Designing a minibinder for an archaeal GINS protein

A tyrosine near the start of the target chain offers a binder both an aromatic ring to lean on and a hydroxyl group to hydrogen-bond with. It belongs to a largely helical site on a DNA replication complex GINS family protein from a Euryarchaeota archaeon.

Here is the target: MPGKPEMSYEELMSVYRQESRQTTLSKVPQDFYQRVALYLEALDKRCAENRGGADISGMLLSQLKTAREKSAGVYEIRMRKIVLMAMSCAFGAEPNLENATPEELRAFEAIKGYFVEHRKQTLSPKYDESRNLELKPELVASSQEQKEAPESSPEQQITTRSEKADTVLVRILEDLPVIAGTDKNYRLMKEDVIDLPRRYAEILLKNNKAVEIKHSLQ

And here is the starting minibinder, 89 residues long: SRRPLTRAELEDIGEQIMDINNSVAENAQRAEEAAGDTSGHFSEATKAEMQRKFEQGSQELMDEMGASPEEQEEAMRAYAEAMRRSMQQ

Folding the sequences together gives this model.
């Protein structure tokens, strides 16, 4: 209860400025986010109790708005540092987690885990060789012969125009097995947003494995 | 000699002056609550002390930044604008 100093407006602004100046995490108490939350609650309560009042009501609104903005700013700045450290750690670097709060350590572990697994799946040659799911042959055989296209095949651009007219933007609703395409395998995971040839998209839409995203929503 | 402050630096000074104002006000509010006064009214003595602290802190900031008198006026206008924005919803 009252034996601990309350977070102050000055303390919050000082943290914000310090965090903005350095690439590593600045020193904050382990319970920093709890103290911010309690501070914002106290300000919100004071604003509600003094609504419509004189000069003090305007001061409280200014404090509350700025405190909300800067506390969100501190979180965002620190989270960018956390994401970069998690990615670097997943790629083999040692992270500097000095000064991380418990909330931030949990975020770090979750994000690092995502990068480790995504890297394994993306770079795995065994996954490309498995070919456990295949669309109808005509979908696979749609006539995009683009092998060696980077090597000076000007005629490929005519074919490419036809392919553009025949794609649909979809959001994938569940993890799916690899789908063999004409030039590549499609690895479709839940929540992926991807342009698929209309033939593949229609199969997924018909089976409720994807939803169409309209162009006007990009 | 002097180096002119940029528009962005003047606006940042204005926001820091707003932060000084908010900090002074919070300290005064907490001192009155600790003394058992929850009326939300400041005595005239408290208002005078708040004004002194605000003026001292703002002047110290502008001196640290090397602001010319003209730049100090611009910073105070930026402060007034920041305060106006912070009071709107």
């Amino acid at each position: 209860m009252p034996g601990k100093p309350e977070m102050s407006y000055e303390e919050l602004m000082s943290v914000y400025r310090q965090e903005s100046r350095q690439t590593t995490l600045s020193k904050v108490p382990q319970d920093f986010y709890q103290r911010v939350a309690l501070y914002l609650e106290a300000l919100d309560k004071r604003c509600a109790e003094n609504r419509g009042g004189a000069d003090i009501s305007g001061m409280l609104l200014s404090q509350l708005k700025t405190a909300r903005e800067k506390s969100a700013g501190v979180y965002e700045i620190r989270m960018r540092k956390i994401v970069l450290m998690a990615m670097s750690c997943a790629f083999g670097a040692e992270p500097n987690l000095e000064n991380a709060t418990p909330e931030e350590l949990r975020a770090f572990e979750a994000i690092k885990g995502y990068f480790v697994e995504h890297r394994k799946q993306t770079l795995s040659p065994k996954y490309d060789e498995s070919r456990n799911l295949e669309l109808k042959p005509e979908l696979v055989a749609s006539s995009q012969e683009q092998k060696e296209a980077p090597e000076s095949s000007p005629e490929q651009q005519i074919t490419t125009r036809s392919e553009k007219a025949d794609t649909v933007l979809v959001r994938i609703l569940e993890d799916l097995p690899v789908i063999a395409g004409t030039d590549k395998n499609y690895r479709l995971m839940k929540e992926d947003v991807i342009d698929l040839p209309r033939r593949y998209a229609e199969i997924l839409l018909k089976n409720n494995k994807a939803v169409e995203i309209k162009h006007s929503l990009q | 000699s002097r180096r002119p402050l940029t528009r962005a630096e003047l606006e940042d000074i204005g926001e820091q002056i707003m932060d000084i104002n908010n900090s002074v006000a919070e300290n005064a509010q907490r001192a009155e609550e600790a003394a058992g006064d929850t009326s939300g009214h400041f005595s005239e003595a408290t208002k005078a002390e708040m004004q002194r602290k605000f003026e001292q802190g703002s002047q110290e900031l502008m001196d640290e930044m090397g602001a010319s008198p003209e730049e100090q006026e611009e910073a105070m206008r930026a402060y007034a604008e920041a305060m106006r924005r912070s009071m709107q919803q």

All structures, and all verdicts on whether binding rises, falls or holds, are computed rather than measured. Each candidate carries one mutation in the baseline, meaning the best binder so far.

1. True or false: would G40→N cost the binder some of its binding? False; predicted binding is about the same. Binder G40 sits in a loop with no lasting target contact. The asparagine rests against target E49 and makes a backbone hydrogen bond to N50. As the pose shifts, binder M83 meets target G58, but binder E33 loses its salt bridge to target R46. Gains and losses may cancel, and G40 stays.

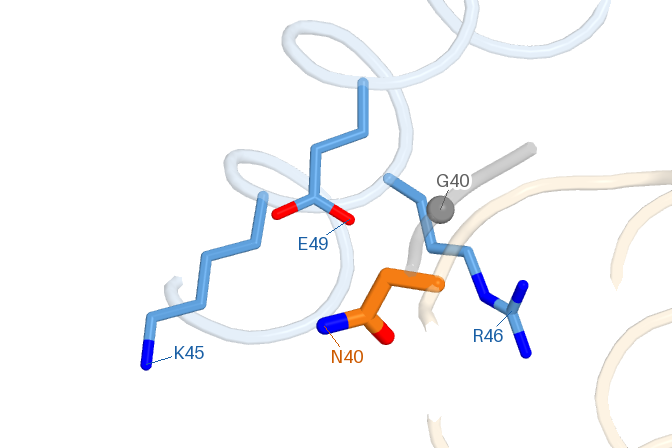
G40→N with target K45, R46 and E49 in blue, the old side chain in gray and the new in orange, and the old binder laid onto the new pose. Here and below, any dashes link polar atoms that lie close in one sampled model; the text follows the consensus of the predictions, so the two can differ.

2. What impact does M18→Q have on binding strength? Essentially none is predicted. In the binder's first helix, M18 only grazes target S62 and T66. The glutamine amide hydrogen-bonds to S62, and a shift in pose brings binder M83 against target G58. The new bond may merely replace one made to water. The baseline keeps M18.

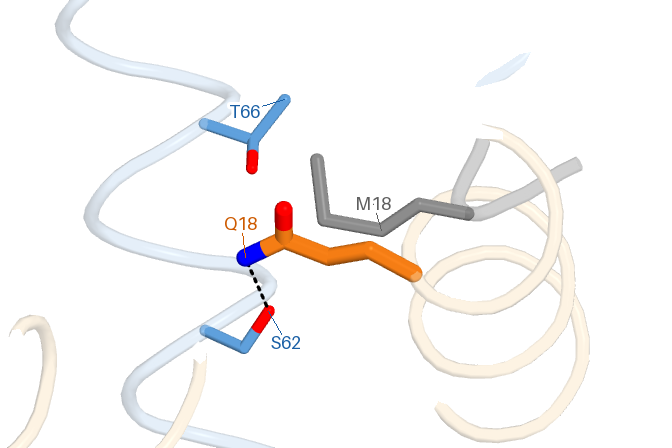
M18→Q beside target S62 and T66.

3. Briefly, what does E26→K do to binding? It is predicted to impair it severely. Binder E26, in the first helix, lies against target S8, Y9 and Y39, and hydrogen-bonds to Y39, Q63 and the backbone of Y9. The lysine candidate cannot be placed reliably on the target. A carboxylate accepts hydrogen bonds whereas lysine's charged tip donates them, so the network probably fails. E26 stays.

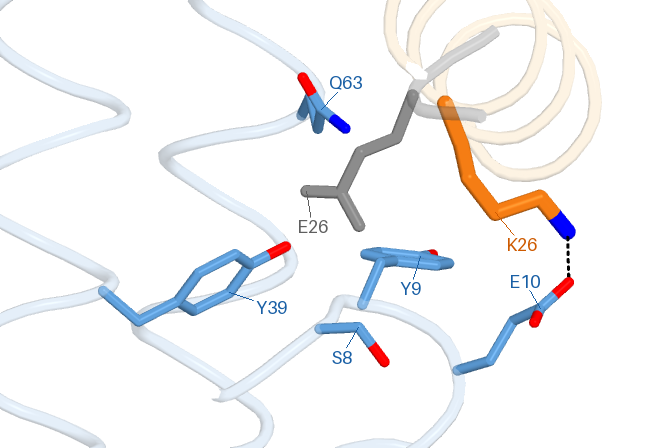
E26→K among target S8, Y9, E10, Y39 and Q63.

4. Is complex formation favoured or disfavoured by G40→I? Strongly disfavoured, by prediction, and no trustworthy complex emerges. The binder's loop glycine has no stable contact to lose, so contacts do not explain this. Since asparagine is tolerated, the loop may need a backbone shape open to glycine and asparagine but difficult for the branched isoleucine. The mutation is dropped.

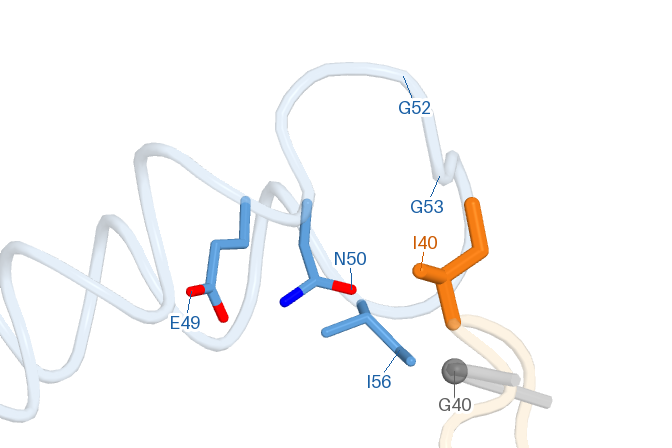
G40→I with target E49, N50, G52, G53 and I56.

5. Is it true that M18→Y would cost some binding? Yes, the predicted loss is large. Methionine at this binder position just brushes target S62 and T66, while with tyrosine the binder's placement becomes uncertain. Flexible methionine and glutamine both fit, which suggests too little room for a rigid, bulky ring. The baseline is unchanged.

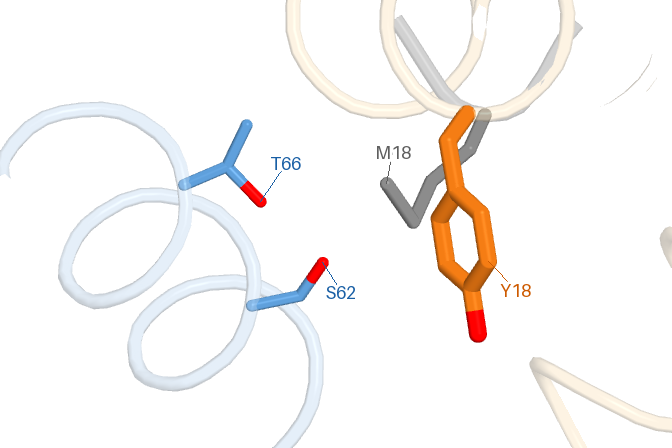
M18→Y near target S62 and T66, with the candidate laid onto the earlier design's pose.

6. How does E26→R affect binding strength? Modelled strength falls sharply. No dependable arrangement replaces the one in which the binder's glutamate bonds to target Y39, Q63 and the Y9 backbone. Arginine, like lysine, is long, positive and a hydrogen-bond donor, so both results point to a need for an acceptor or a negative charge here. E26 is retained.

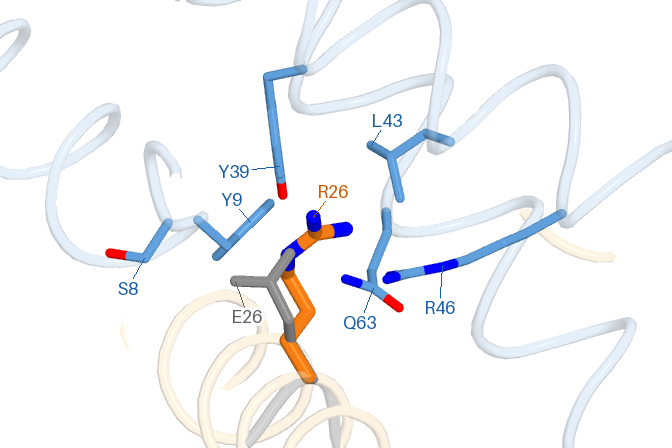
E26→R with target S8, Y9, Y39, L43, R46 and Q63, the candidate laid onto the earlier design's pose.

7. In short, what does N22→F mean for binding? A large predicted improvement. Binder N22, in the first helix, hydrogen-bonds to target Y9 and S62 and touches Y9 and Q63. Phenylalanine gives up those bonds and nestles against Y9, M59, S62 and Q63. The pose shifts, so that binder Q16 reaches target R17 and binder E26 stops packing against target S8 and Y9. Burying a ring beside tyrosine and methionine probably repays more than the polar bonds do. This candidate becomes the baseline.

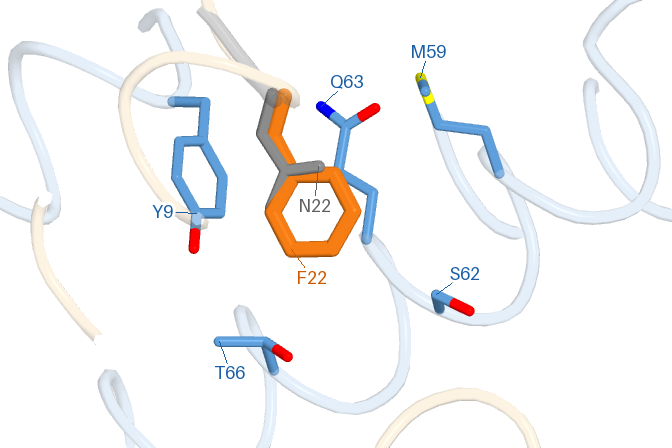
N22→F among target Y9, M59, S62, Q63 and T66, with the old binder laid onto the new pose.

8. Does Q16→E favour or disfavour complex formation? Neither; the prediction hardly moves. Binder Q16, in the first helix, leans on target R17. Glutamate keeps that contact and adds a salt bridge, while binder Q88 gains a backbone hydrogen bond to target K65. The cost of stripping water from the charges may offset their attraction. Q16 stays.

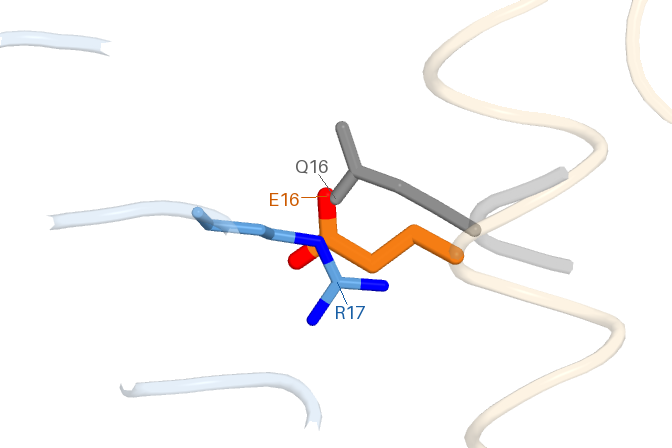
Q16→E beside target R17.

9. True or false: would D19→E weaken the binder's hold? True, and by a wide predicted margin. In the baseline's first helix, D19 hydrogen-bonds to target Y9, sits against Y9 and M13, and forms a salt bridge with R17. With glutamate, no convincing bound structure appears. The charge is the same, so the likely trouble is reach: an extra methylene could carry the carboxylate past its partners. D19 is kept.

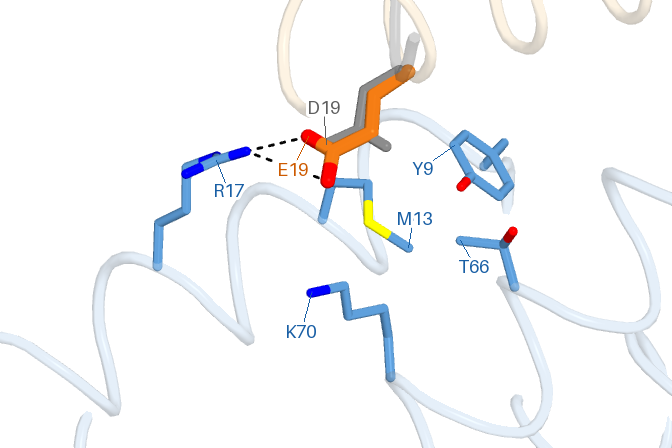
D19→E with target Y9, M13, R17, T66 and K70.

10. What is the impact of F22→H on binding strength? Computed strength drops steeply. Binder F22 fits against target Y9, M59, S62 and Q63, whereas histidine leaves the binding mode unresolved. An aromatic ring alone seems insufficient. Smaller and more polar, histidine may supply neither phenylalanine's hydrophobic surface nor asparagine's hydrogen-bond geometry. The baseline keeps F22.

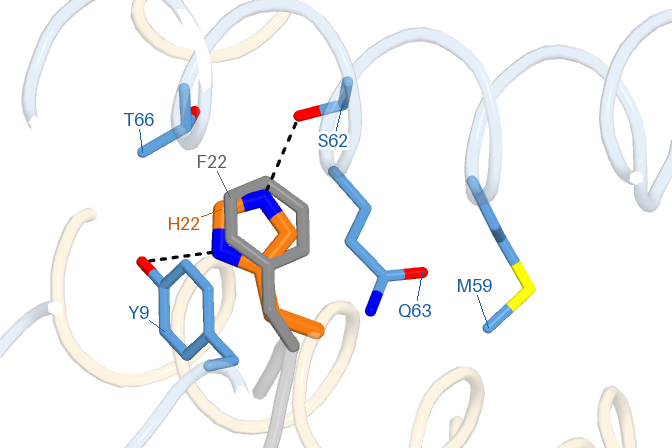
F22→H among target Y9, M59, S62, Q63 and T66.

11. Briefly, E73→F and binding? The mutation impairs it, according to the prediction. Neither residue at this position in the binder's third helix keeps in touch with the target, yet the pose moves and binder S86 loses a hydrogen bond to target S62. The effect appears indirect, and the contacts do not reveal its cause. E73 stays.

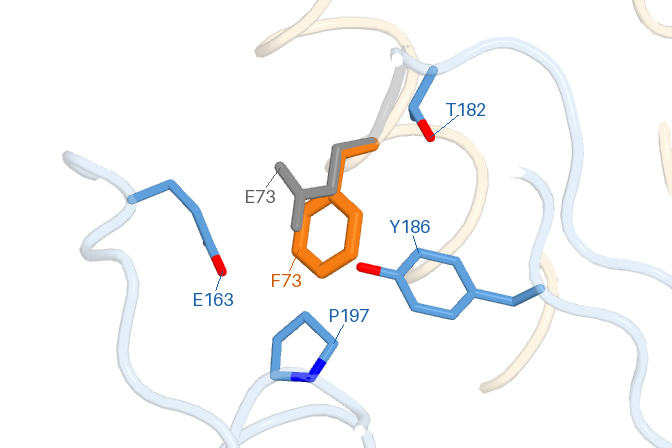
E73→F with target E163, T182, Y186 and P197, the old binder laid onto the new pose.

12. Is the complex favoured or disfavoured by M76→F? Neither; it is expected to form about as readily. This binder position, also in the third helix, makes no persistent target contact before or after, although binder Q88 picks up a backbone hydrogen bond to target K65. One hydrophobic side chain presumably stands in for another. The mutation is not carried forward.

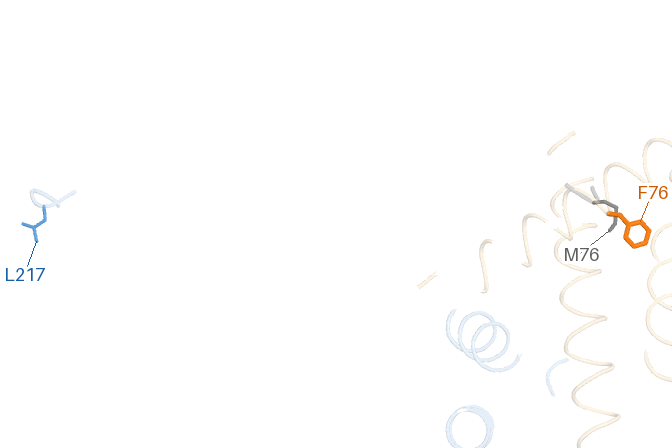
M76→F with target L217.

13. True or false: would E33→D sacrifice some binding? False; modelled binding is retained. In this baseline, E33 of the first helix only skims target R46, and the shorter aspartate has no regular partner. Elsewhere, binder M87 settles against target M59. So marginal a contact with R46 probably leaves little to lose. The baseline stands.

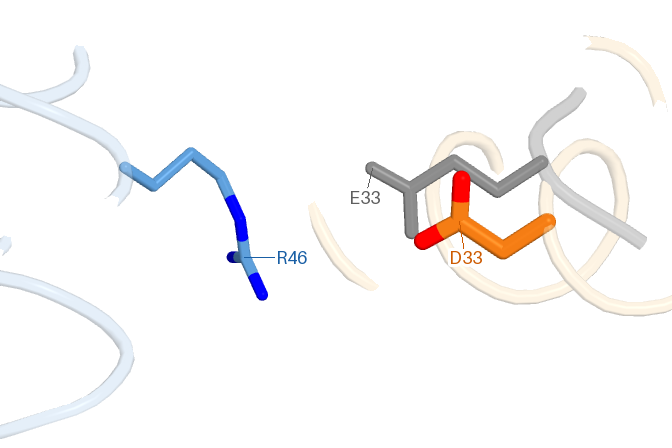
E33→D beside target R46.

14. What happens to binding strength with E15→N? It is predicted to decrease. Binder E15, in the first helix, forms a salt bridge with target K70, while the shorter, neutral asparagine finds no lasting contact. The pose changes, and binder S86 no longer rests on target S62. The charge pair plausibly helps hold the helix in position. E15 is retained.

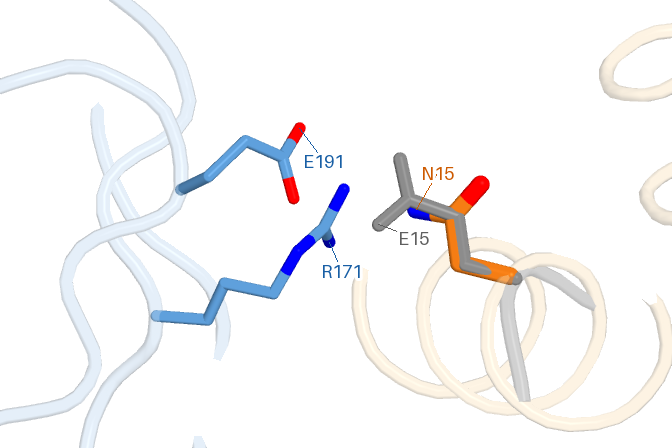
E15→N with target R171 and E191, the old binder laid onto the new pose.

15. In brief, what does A25→F do for binding? It improves predicted binding. Binder A25, about a helical turn from F22, touches only target M59. Phenylalanine reaches I56, M59 and L60, and binder loop residue H41 comes against target G52. Binder S86 loses a hydrogen bond and its packing with target S62, but fuller coverage of the hydrophobic patch apparently outweighs that. This candidate becomes the baseline.

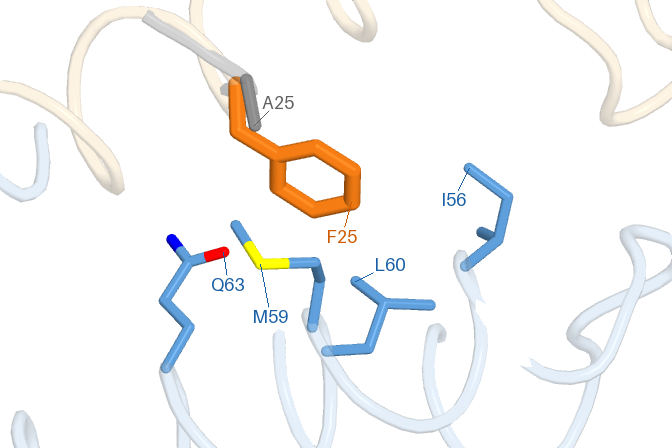
A25→F among target I56, M59, L60 and Q63.

The best design overall carries N22→F and A25→F. Its interface is modelled with confidence, and its predicted binding is far better than that of the starting design.

Its sequence is: SRRPLTRAELEDIGEQIMDINFSVFENAQRAEEAAGDTSGHFSEATKAEMQRKFEQGSQELMDEMGASPEEQEEAMRAYAEAMRRSMQQ

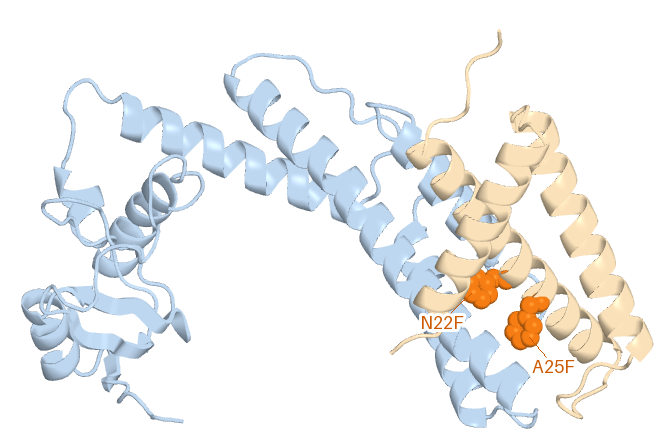
The whole final complex, with the target in pale blue, the binder in pale orange and the side chains from N22→F and A25→F as orange spheres.

What, then, does this target want? The predictions favour a binder helix with a hydrophobic centre and well-placed polar groups on either side. At the centre, phenylalanine at binder position 22 lies against target Y9 and M59 and brings the larger gain, while phenylalanine at 25 covers target I56, M59 and L60.

On the flanks, the predictions favour keeping three acidic binder residues: E15 for target K70, the short D19 for target Y9 and R17, and E26 for target Y39, Q63 and the Y9 backbone. Further modelled contacts come from binder R30 with target E6 and M7, binder H41 and F42 with target G52 and I56, and backbone hydrogen bonds between the binder's C-terminal end and target S62 and K65, though no mutation tests these directly. Binder E33 pairs with target R46 in the final complex but tolerates shortening in an earlier baseline.

The changes to avoid in the binder are a positive charge at 26, a longer acid at 19, histidine at 22, tyrosine at 18 and isoleucine at 40, along with the less damaging asparagine at 15 and phenylalanine at 73. An added salt bridge at 16 or hydrogen bond at 18 leaves predicted binding about where it is. The predictions favour covering the target's hydrophobic patch while preserving the charge and reach of the acids around it.